The target is a bacterial DUF2237 domain-containing protein: MTTATNVLGTPLAPCCTSPMTGFYRDGCCNTGAGDMGVHVVCAQMTPEFLAFTKAQGNDLSTPMPAFQFPGLKPGDRWCLCAPRWQEALEAGVAPPVILDATHASAVEHVSLADLKNYAL

The starting binder is a nanobody (VHH) of 120 residues: QVQLQESGGGLVQPGGSLRLSCAASGLIGIDYEMSWYRQAPGKERELVATTLSFGYRPQYADSVKGRFTISRDNAKNTVSLQMNSLKPEDTAVYYCNLRLIFAPPRAQYWGQGTQVTVSS

The predicted pose of the binder on its target:
């Protein structure tokens, strides 16, 4: 049981367990050397983001039973790849984020100021 | 099912070049990582180069930086590895790997491998 730190400098809170999220599927936006996608931004899905990111080749809304992925709906929370959050921000459709559940390493890819502007 | 087909291996002199190609079939519109690994006789399989389905810069093993270039043709779901300035130490079976970065499960797929031999 390791304790990671969020972008506010406190212990990393869980993001979501229903649906179960995280690179390690433990509900937390933890990361490690093998996490090339950098799944560190805990975000709450919006219809606009889901449609946008699907159009960019990141379909999070279609269920994929082979991977036990139920598809995300607006309101669901999910550990997003930091670059996909930044892409959405630049397009004006970034979803809100949960800072307590966003891993500290997110600031290597997106600005803390931007994360705070979208904080729930 | 995702299937990977490598091509382009062969015998080449030191200092020469080869271009490997890997075509993926059976993909759906989700994010993935495509990588080249290599395994020399008696050695562990090692990562050579990796790229993501969304526009981040590729990553390379230190031993190949400046000599190898990974590129992607998203329309054909094909990744290529341009290998320049080849050395005898580059002799190995080269494997294409695709991982859904949407973890878990560990949905990873391997090609059959293509032999690269660098020898006088």
């Amino acid at each position: 049981m390791t304790t990671a730190t969020n972008v506010l400098g406190t212990p990393l809170a869980p993001c979501c367990t229903s649906p179960m999220t995280g690179f390690y599927r433990d509900g937390c936006c933890n990361t490690g050397a093998g996490d090339m996608g950098v799944h560190v931004v805990c975000a709450q899905m919006t219809p606009e983001f889901l449609a946008f990111t699907k159009a960019q080749g990141n379909d999070l809304s279609t269920p994929m039973p082979a991977f036990q992925f139920p598809g995300l709906k607006p309101g669901d929370r999910w550990c997003l790849c930091a670059p996909r959050w930044q892409e959405a921000l630049e397009a004006g459709v970034a979803p809100p984020v949960i800072l307590d559940a966003t891993h500290a390493s997110a600031v290597e890819h997106v600005s803390l100021a931007d994360l705070k502007n979208y904080a729930l | 099912q995702v299937q990977l087909q490598e091509s382009g291996g062969g015998l080449v002199q030191p200092g020469g070049s080869l271009r490997l190609s890997c075509a993926a079939s059976g993909l759906i519109g989700i994010d993935y990582e495509m990588s080249w690994y290599r395994q020399a006789p008696g050695k562990e399989r090692e990562l050579v180069a990796t790229t993501l389905s969304f526009g981040y810069r590729p990553q390379y093993a230190d031993s190949v930086k400046g000599r190898f270039t990974i590129s992607r043709d998203n329309a054909k779901n094909t990744v290529s590895l341009q290998m320049n300035s080849l050395k005898p130490e580059d002799t190995a079976v080269y494997y294409c790997n695709l991982r859904l970065i949407f973890a878990p499960p560990r949905a990873q797929y391997w090609g059959q491998g293509t032999q690269v031999t660098v020898s006088s």

The site on the target consists mostly of loops. They present nonpolar side chains, including Phe23, Met36, Leu60, Met64, Phe67 and Phe69, among polar ones such as Arg25, His39, Asn58 and Asp59. Strands contribute Trp78 and Cys81, and helical residues include Pro83, Arg84 and Glu87.

All structures and binding outcomes here are computed predictions rather than measurements. Numbering is sequential along each chain and follows no antibody scheme. Each candidate is made from the baseline, the best design so far. At first this is the starting nanobody, which cannot be placed reliably on the target.

We begin with E33Y, which replaces a CDR1 glutamate whose contacts are unknown. The change appears inconsequential for predicted binding. The candidate has no dependable placement either, so there are no contacts to interpret, and Glu33 stays.

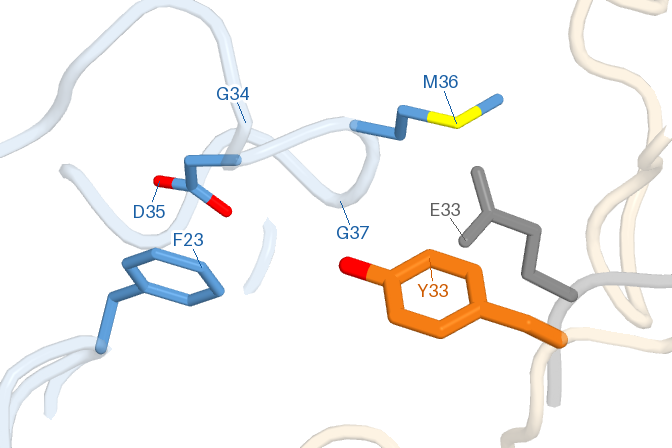
E33Y is shown near target Phe23, Asp35 and Met36, with the old side chain gray, the new one orange and target residues blue. Only one of the repeated predictions is pictured each time, with dashes for its possible hydrogen bonds; the text goes by what most predictions agree on, which may be fewer bonds.

Q59T shortens a polar side chain in CDR2, again with no known partner. For this variant, the predicted affinity holds steady. Its position on the target remains uncertain, and the baseline keeps Gln59.

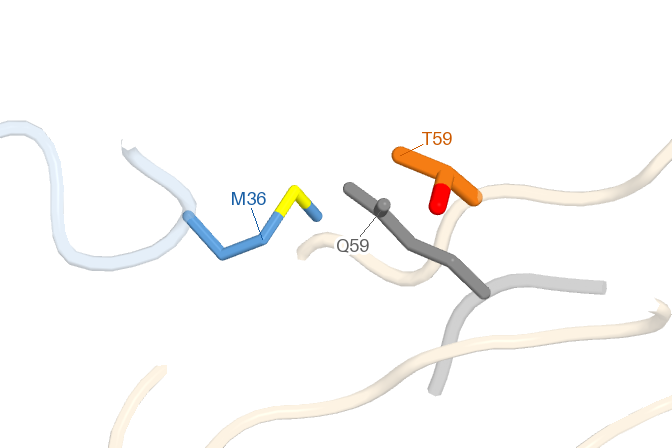
Q59T is shown beside target Met36.

The F102L candidate trades a CDR3 aromatic ring, whose contacts are also unknown, for leucine. It is predicted to bind neither more strongly nor more weakly than the baseline. No clear binding mode emerges, and the change is dropped.

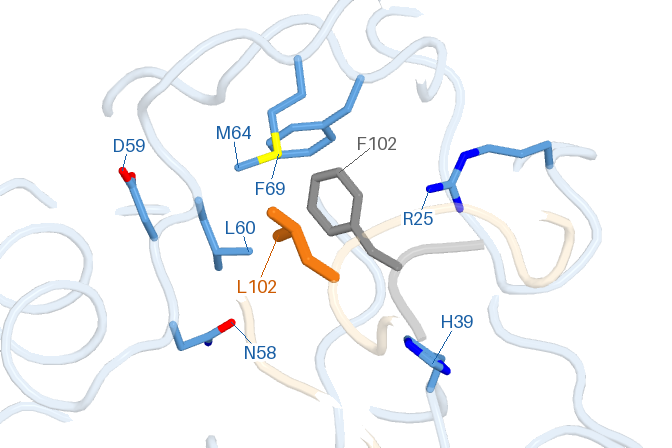
F102L is shown with target Arg25, Leu60, Met64 and Phe69.

F102V replaces the same phenylalanine with valine. Against the baseline, predicted binding is stronger. The nanobody now has a credible placement, with Val102 resting against target Phe69. A short, beta-branched side chain may let CDR3 settle where phenylalanine and leucine do not. This candidate becomes the baseline.

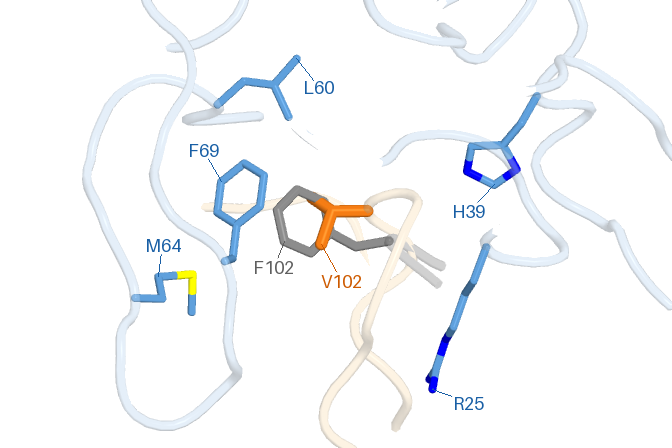
F102V is shown with target Arg25, Leu60, Met64 and Phe69.

In CDR2, Leu52 lies against target Met36 and Gly37. If L52F is introduced, binding is expected to improve. Phe52 keeps both partners and also reaches target His39 and Cys81. Elsewhere, binder Phe54 gains contact with target Glu87, while binder Asp31 loses a hydrogen bond to target Asn58. The larger ring probably covers surface that leucine leaves open, and the change is carried forward.

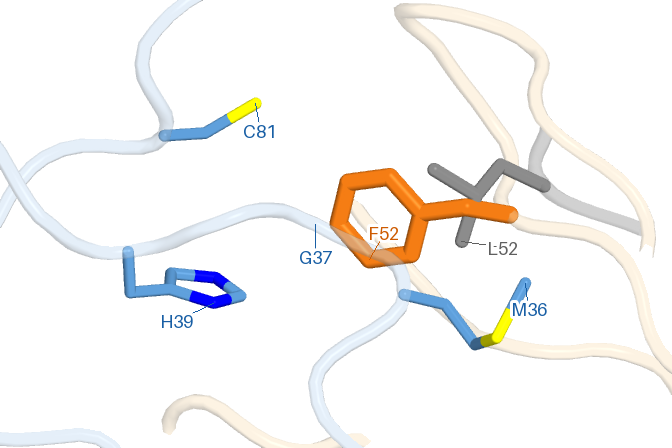
L52F is shown with target Met36, Gly37, His39 and Cys81.

A103F enlarges a CDR3 alanine that touches target Phe67. The change appears detrimental to predicted binding. Phe103 meets target Met64, Phe67 and Phe69, and binder Val102 reaches target Leu60. However, binder Phe52 loses target His39, and the backbone of binder Ile101 loses its hydrogen bond to target Arg25. The ring seems to gain local packing by displacing the rest of the interface, so Ala103 stays.

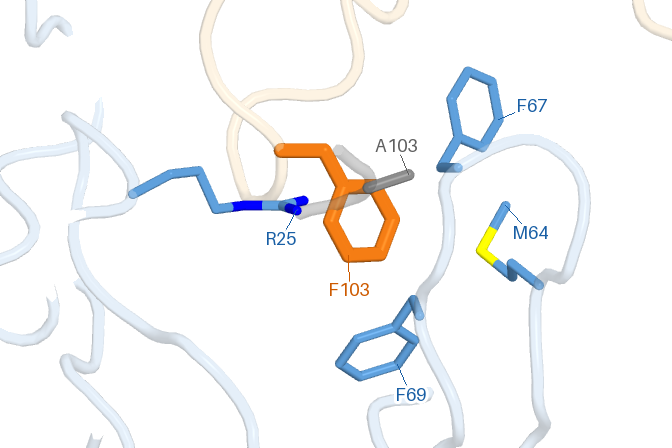
A103F is shown with target Arg25, Met64, Phe67 and Phe69.

E33Y returns, now in a baseline where binder Glu33 contacts target Met36. The predicted affinity is about the same. Tyr33 lies against target Phe23, Asp35 and Met36 and forms hydrogen bonds with Asp35 and His39. Binder Ile28 and Arg57 gain contacts with target Met64 and His109, respectively, but binder Arg99 comes close to target Arg25. Repulsion between these arginines, or the cost of burying polar groups, may cancel the gains. The change is not kept.

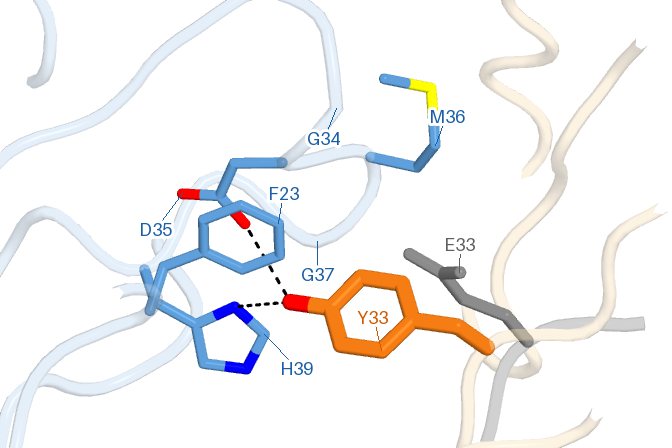
E33Y is shown with target Phe23, Asp35, Met36 and His39.

The V102L candidate alters the CDR3 valine, which now touches target Phe69 and Trp78 and makes a backbone hydrogen bond to target Arg25. It is predicted to be by far the weaker binder. Leu102 retains the hydrogen bond and Phe69 but exchanges Trp78 for target Leu60 and Met64. Binder Tyr56 gains target Met36 and Val38, yet binder Ile30 and Phe52 lose target Leu60 and His39, respectively, and the backbone of binder Asp31 loses its bond to target Asn58. The longer side chain probably shifts how all three CDRs sit. Val102 stays. Notice that leucine here is neutral against phenylalanine in the starting design, so an outcome always depends on the baseline.

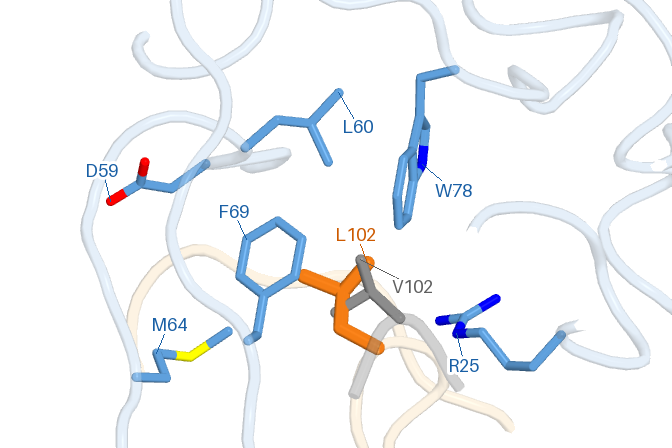
V102L is shown with target Arg25, Leu60, Met64, Phe69 and Trp78.

Q59F replaces the CDR2 glutamine, which touches target Met36 and forms a hydrogen bond with the backbone of target Ala33. Compared with the baseline, computed binding is equivalent. Phe59 keeps the Met36 contact but cannot make the hydrogen bond. Added nonpolar surface may offset that loss, and the baseline is unchanged.

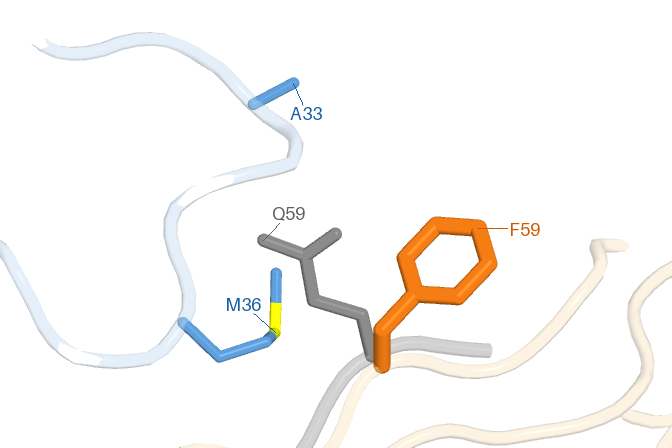
Q59F is shown with target Ala33 and Met36.

Next door in CDR2, Pro58 has no consistent contact with the target. With P58T, binding is expected to improve. Thr58 only grazes target Met36, but binder Arg57 now rests against that methionine. Proline restricts the backbone, so removing it may let the neighboring residue move into place. This candidate becomes the baseline.

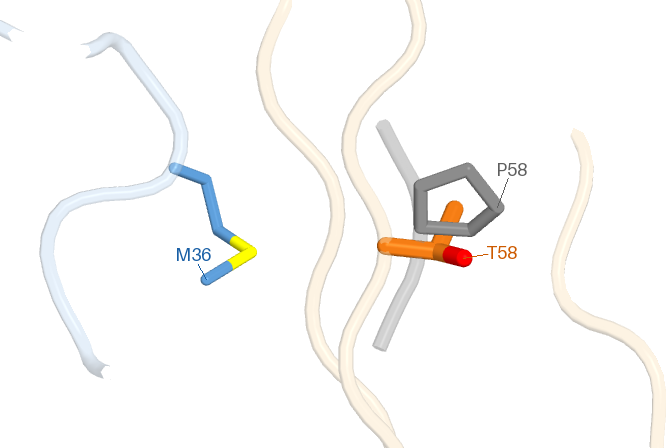
P58T is shown beside target Met36.

A103Q puts a longer, polar side chain in place of the CDR3 alanine that touches target Phe67. The change appears to harm predicted binding. Gln103 lies against target Arg25 instead. Binder Val102 picks up Phe67, and binder Ile28 and Ile30 reach target Met64, but Ile30 loses its main-chain hydrogen bond with target Gly57. Since phenylalanine and glutamine both fare worse, size is the likely problem. Ala103 is retained.

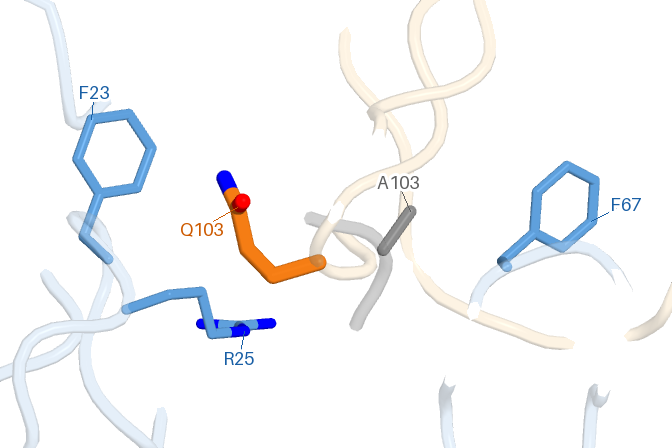
A103Q is shown with target Phe23, Arg25 and Phe67.

R99Y removes a positive charge from a CDR3 position with no persistent target contact. For this variant, the modelled affinity holds steady. Tyr99 finds no regular partner either, which may explain the indifference, although binder Arg57 gains a hydrogen bond to the backbone of target Asp35. Arg99 stays.

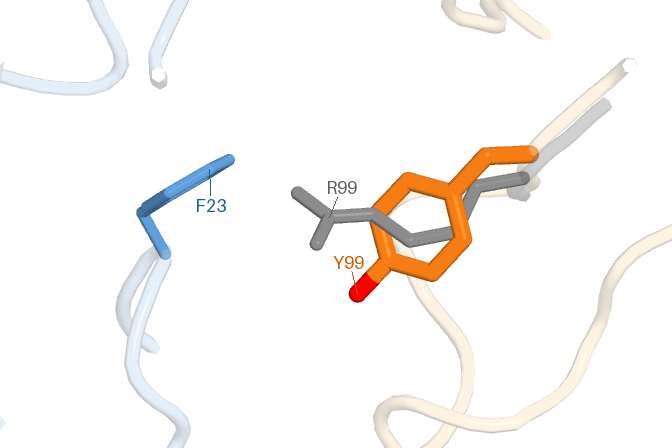
R99Y is shown near target Phe23.

The Y109E candidate replaces a CDR3 tyrosine that leans on target Phe67. It is predicted to be neither the stronger nor the weaker binder. Glu109 makes no lasting contact, and binder Ala107 also loses Phe67, while binder Arg99 gains a hydrogen bond to the backbone of target Phe23. The lost packing may be peripheral, or the new bond may compensate. The change is set aside.

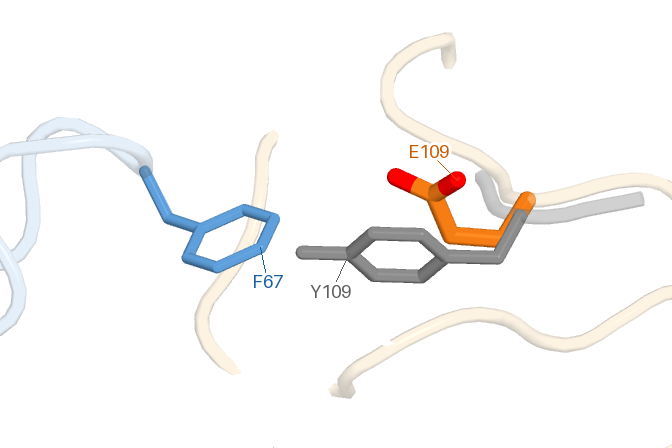
Y109E is shown near target Phe67.

G29D adds an acidic side chain to a CDR1 glycine that shares a main-chain hydrogen bond with target Asp59. Against the baseline, predicted binding is equivalent. Asp29 makes the same bond, which needs no side chain and is probably why the change is tolerated. Gly29 remains.

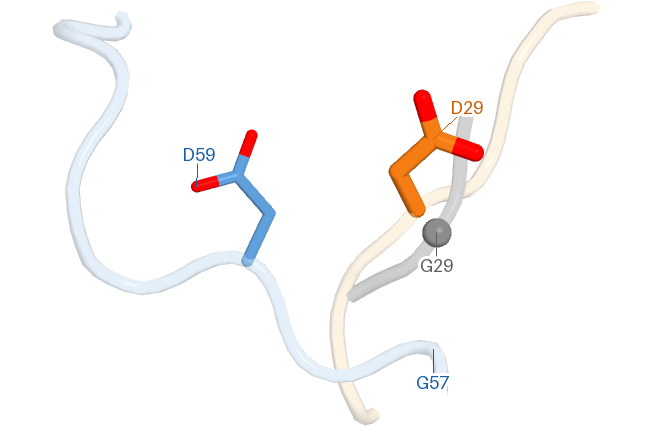
G29D is shown with target Gly57 and Asp59.

In CDR3, Ile101 touches target Phe23 and His39, and its backbone forms a hydrogen bond with target Arg25. If I101T is introduced, binding is expected to stay about the same. Thr101 keeps the bond and His39 but gives up Phe23, suggesting that this last contact adds little. The baseline keeps isoleucine.

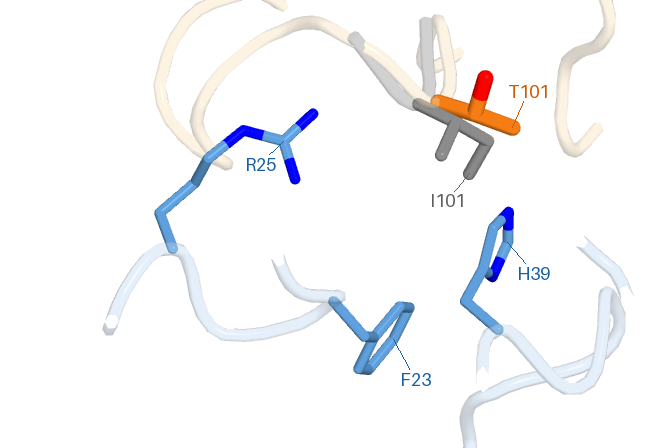
I101T is shown with target Phe23, Arg25 and His39.

E33L replaces the CDR1 glutamate, which in this baseline only brushes target Phe23, Gly34, Asp35 and Met36. The change appears beneficial to predicted binding. Leu33 nestles against Phe23 and Met36, and binder Arg99 gains a hydrogen bond to the Phe23 backbone. Charge removal alone may not explain this, because tyrosine also removes the charge without benefit, though in earlier baselines. A compact, wholly nonpolar side chain probably suits the patch better. The change is kept.

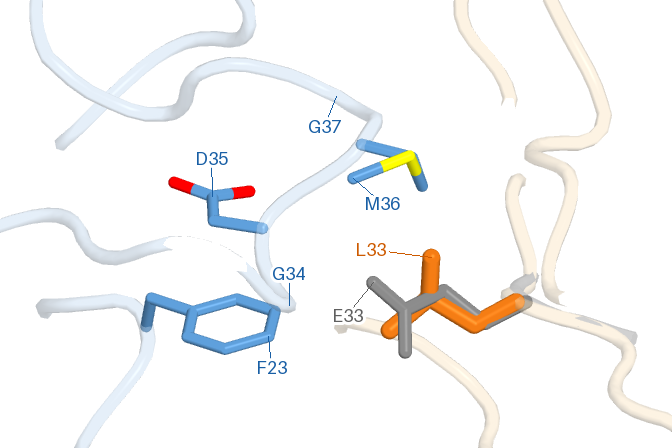
E33L is shown with target Phe23, Gly34, Asp35 and Met36.

The best design combines E33L, L52F, P58T and F102V. It is predicted to bind far better than the starting nanobody, and its interface is modelled with moderate confidence.

Its sequence is: QVQLQESGGGLVQPGGSLRLSCAASGLIGIDYLMSWYRQAPGKERELVATTFSFGYRTQYADSVKGRFTISRDNAKNTVSLQMNSLKPEDTAVYYCNLRLIVAPPRAQYWGQGTQVTVSS

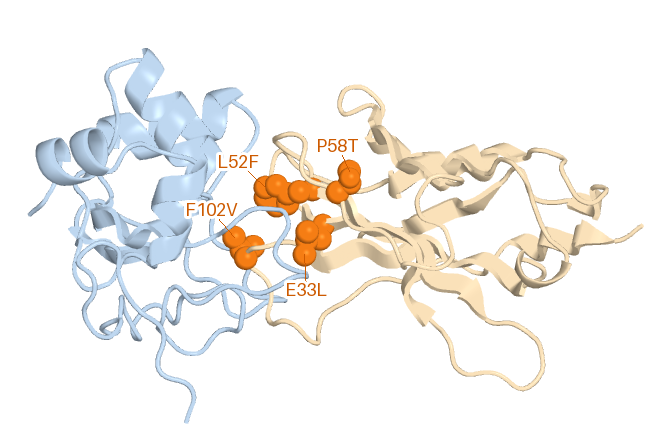
The whole final complex is shown with the target pale blue, the binder pale orange and the side chains that differ from the start as orange spheres.

What does this target want from a binder? Around target Met36, the predictions favor close nonpolar packing: leucine at binder position 33, which also meets target Phe23, and phenylalanine at 52, which extends to target His39 and Cys81. They prefer threonine to proline at binder position 58, perhaps because it helps Arg57 join this cluster. At target Phe69 and Phe67, they favor small nonpolar side chains, namely binder Val102 and Ala103.

Backbone hydrogen bonds support this packing, linking binder residues 29 to 31 with target residues 57 to 59, and binder residues 101 and 102 with target Arg25. The final model also has a salt bridge from binder Asp31 to target Arg84 and places binder Phe54 against the same helix, though no candidate tests either residue. The changes tried at binder positions 29, 59, 99, 101 and 109 make little predicted difference.

The main thing the predictions disfavor is extra bulk at binder positions 102 and 103, where larger side chains gain local contacts while hydrogen bonds are lost elsewhere.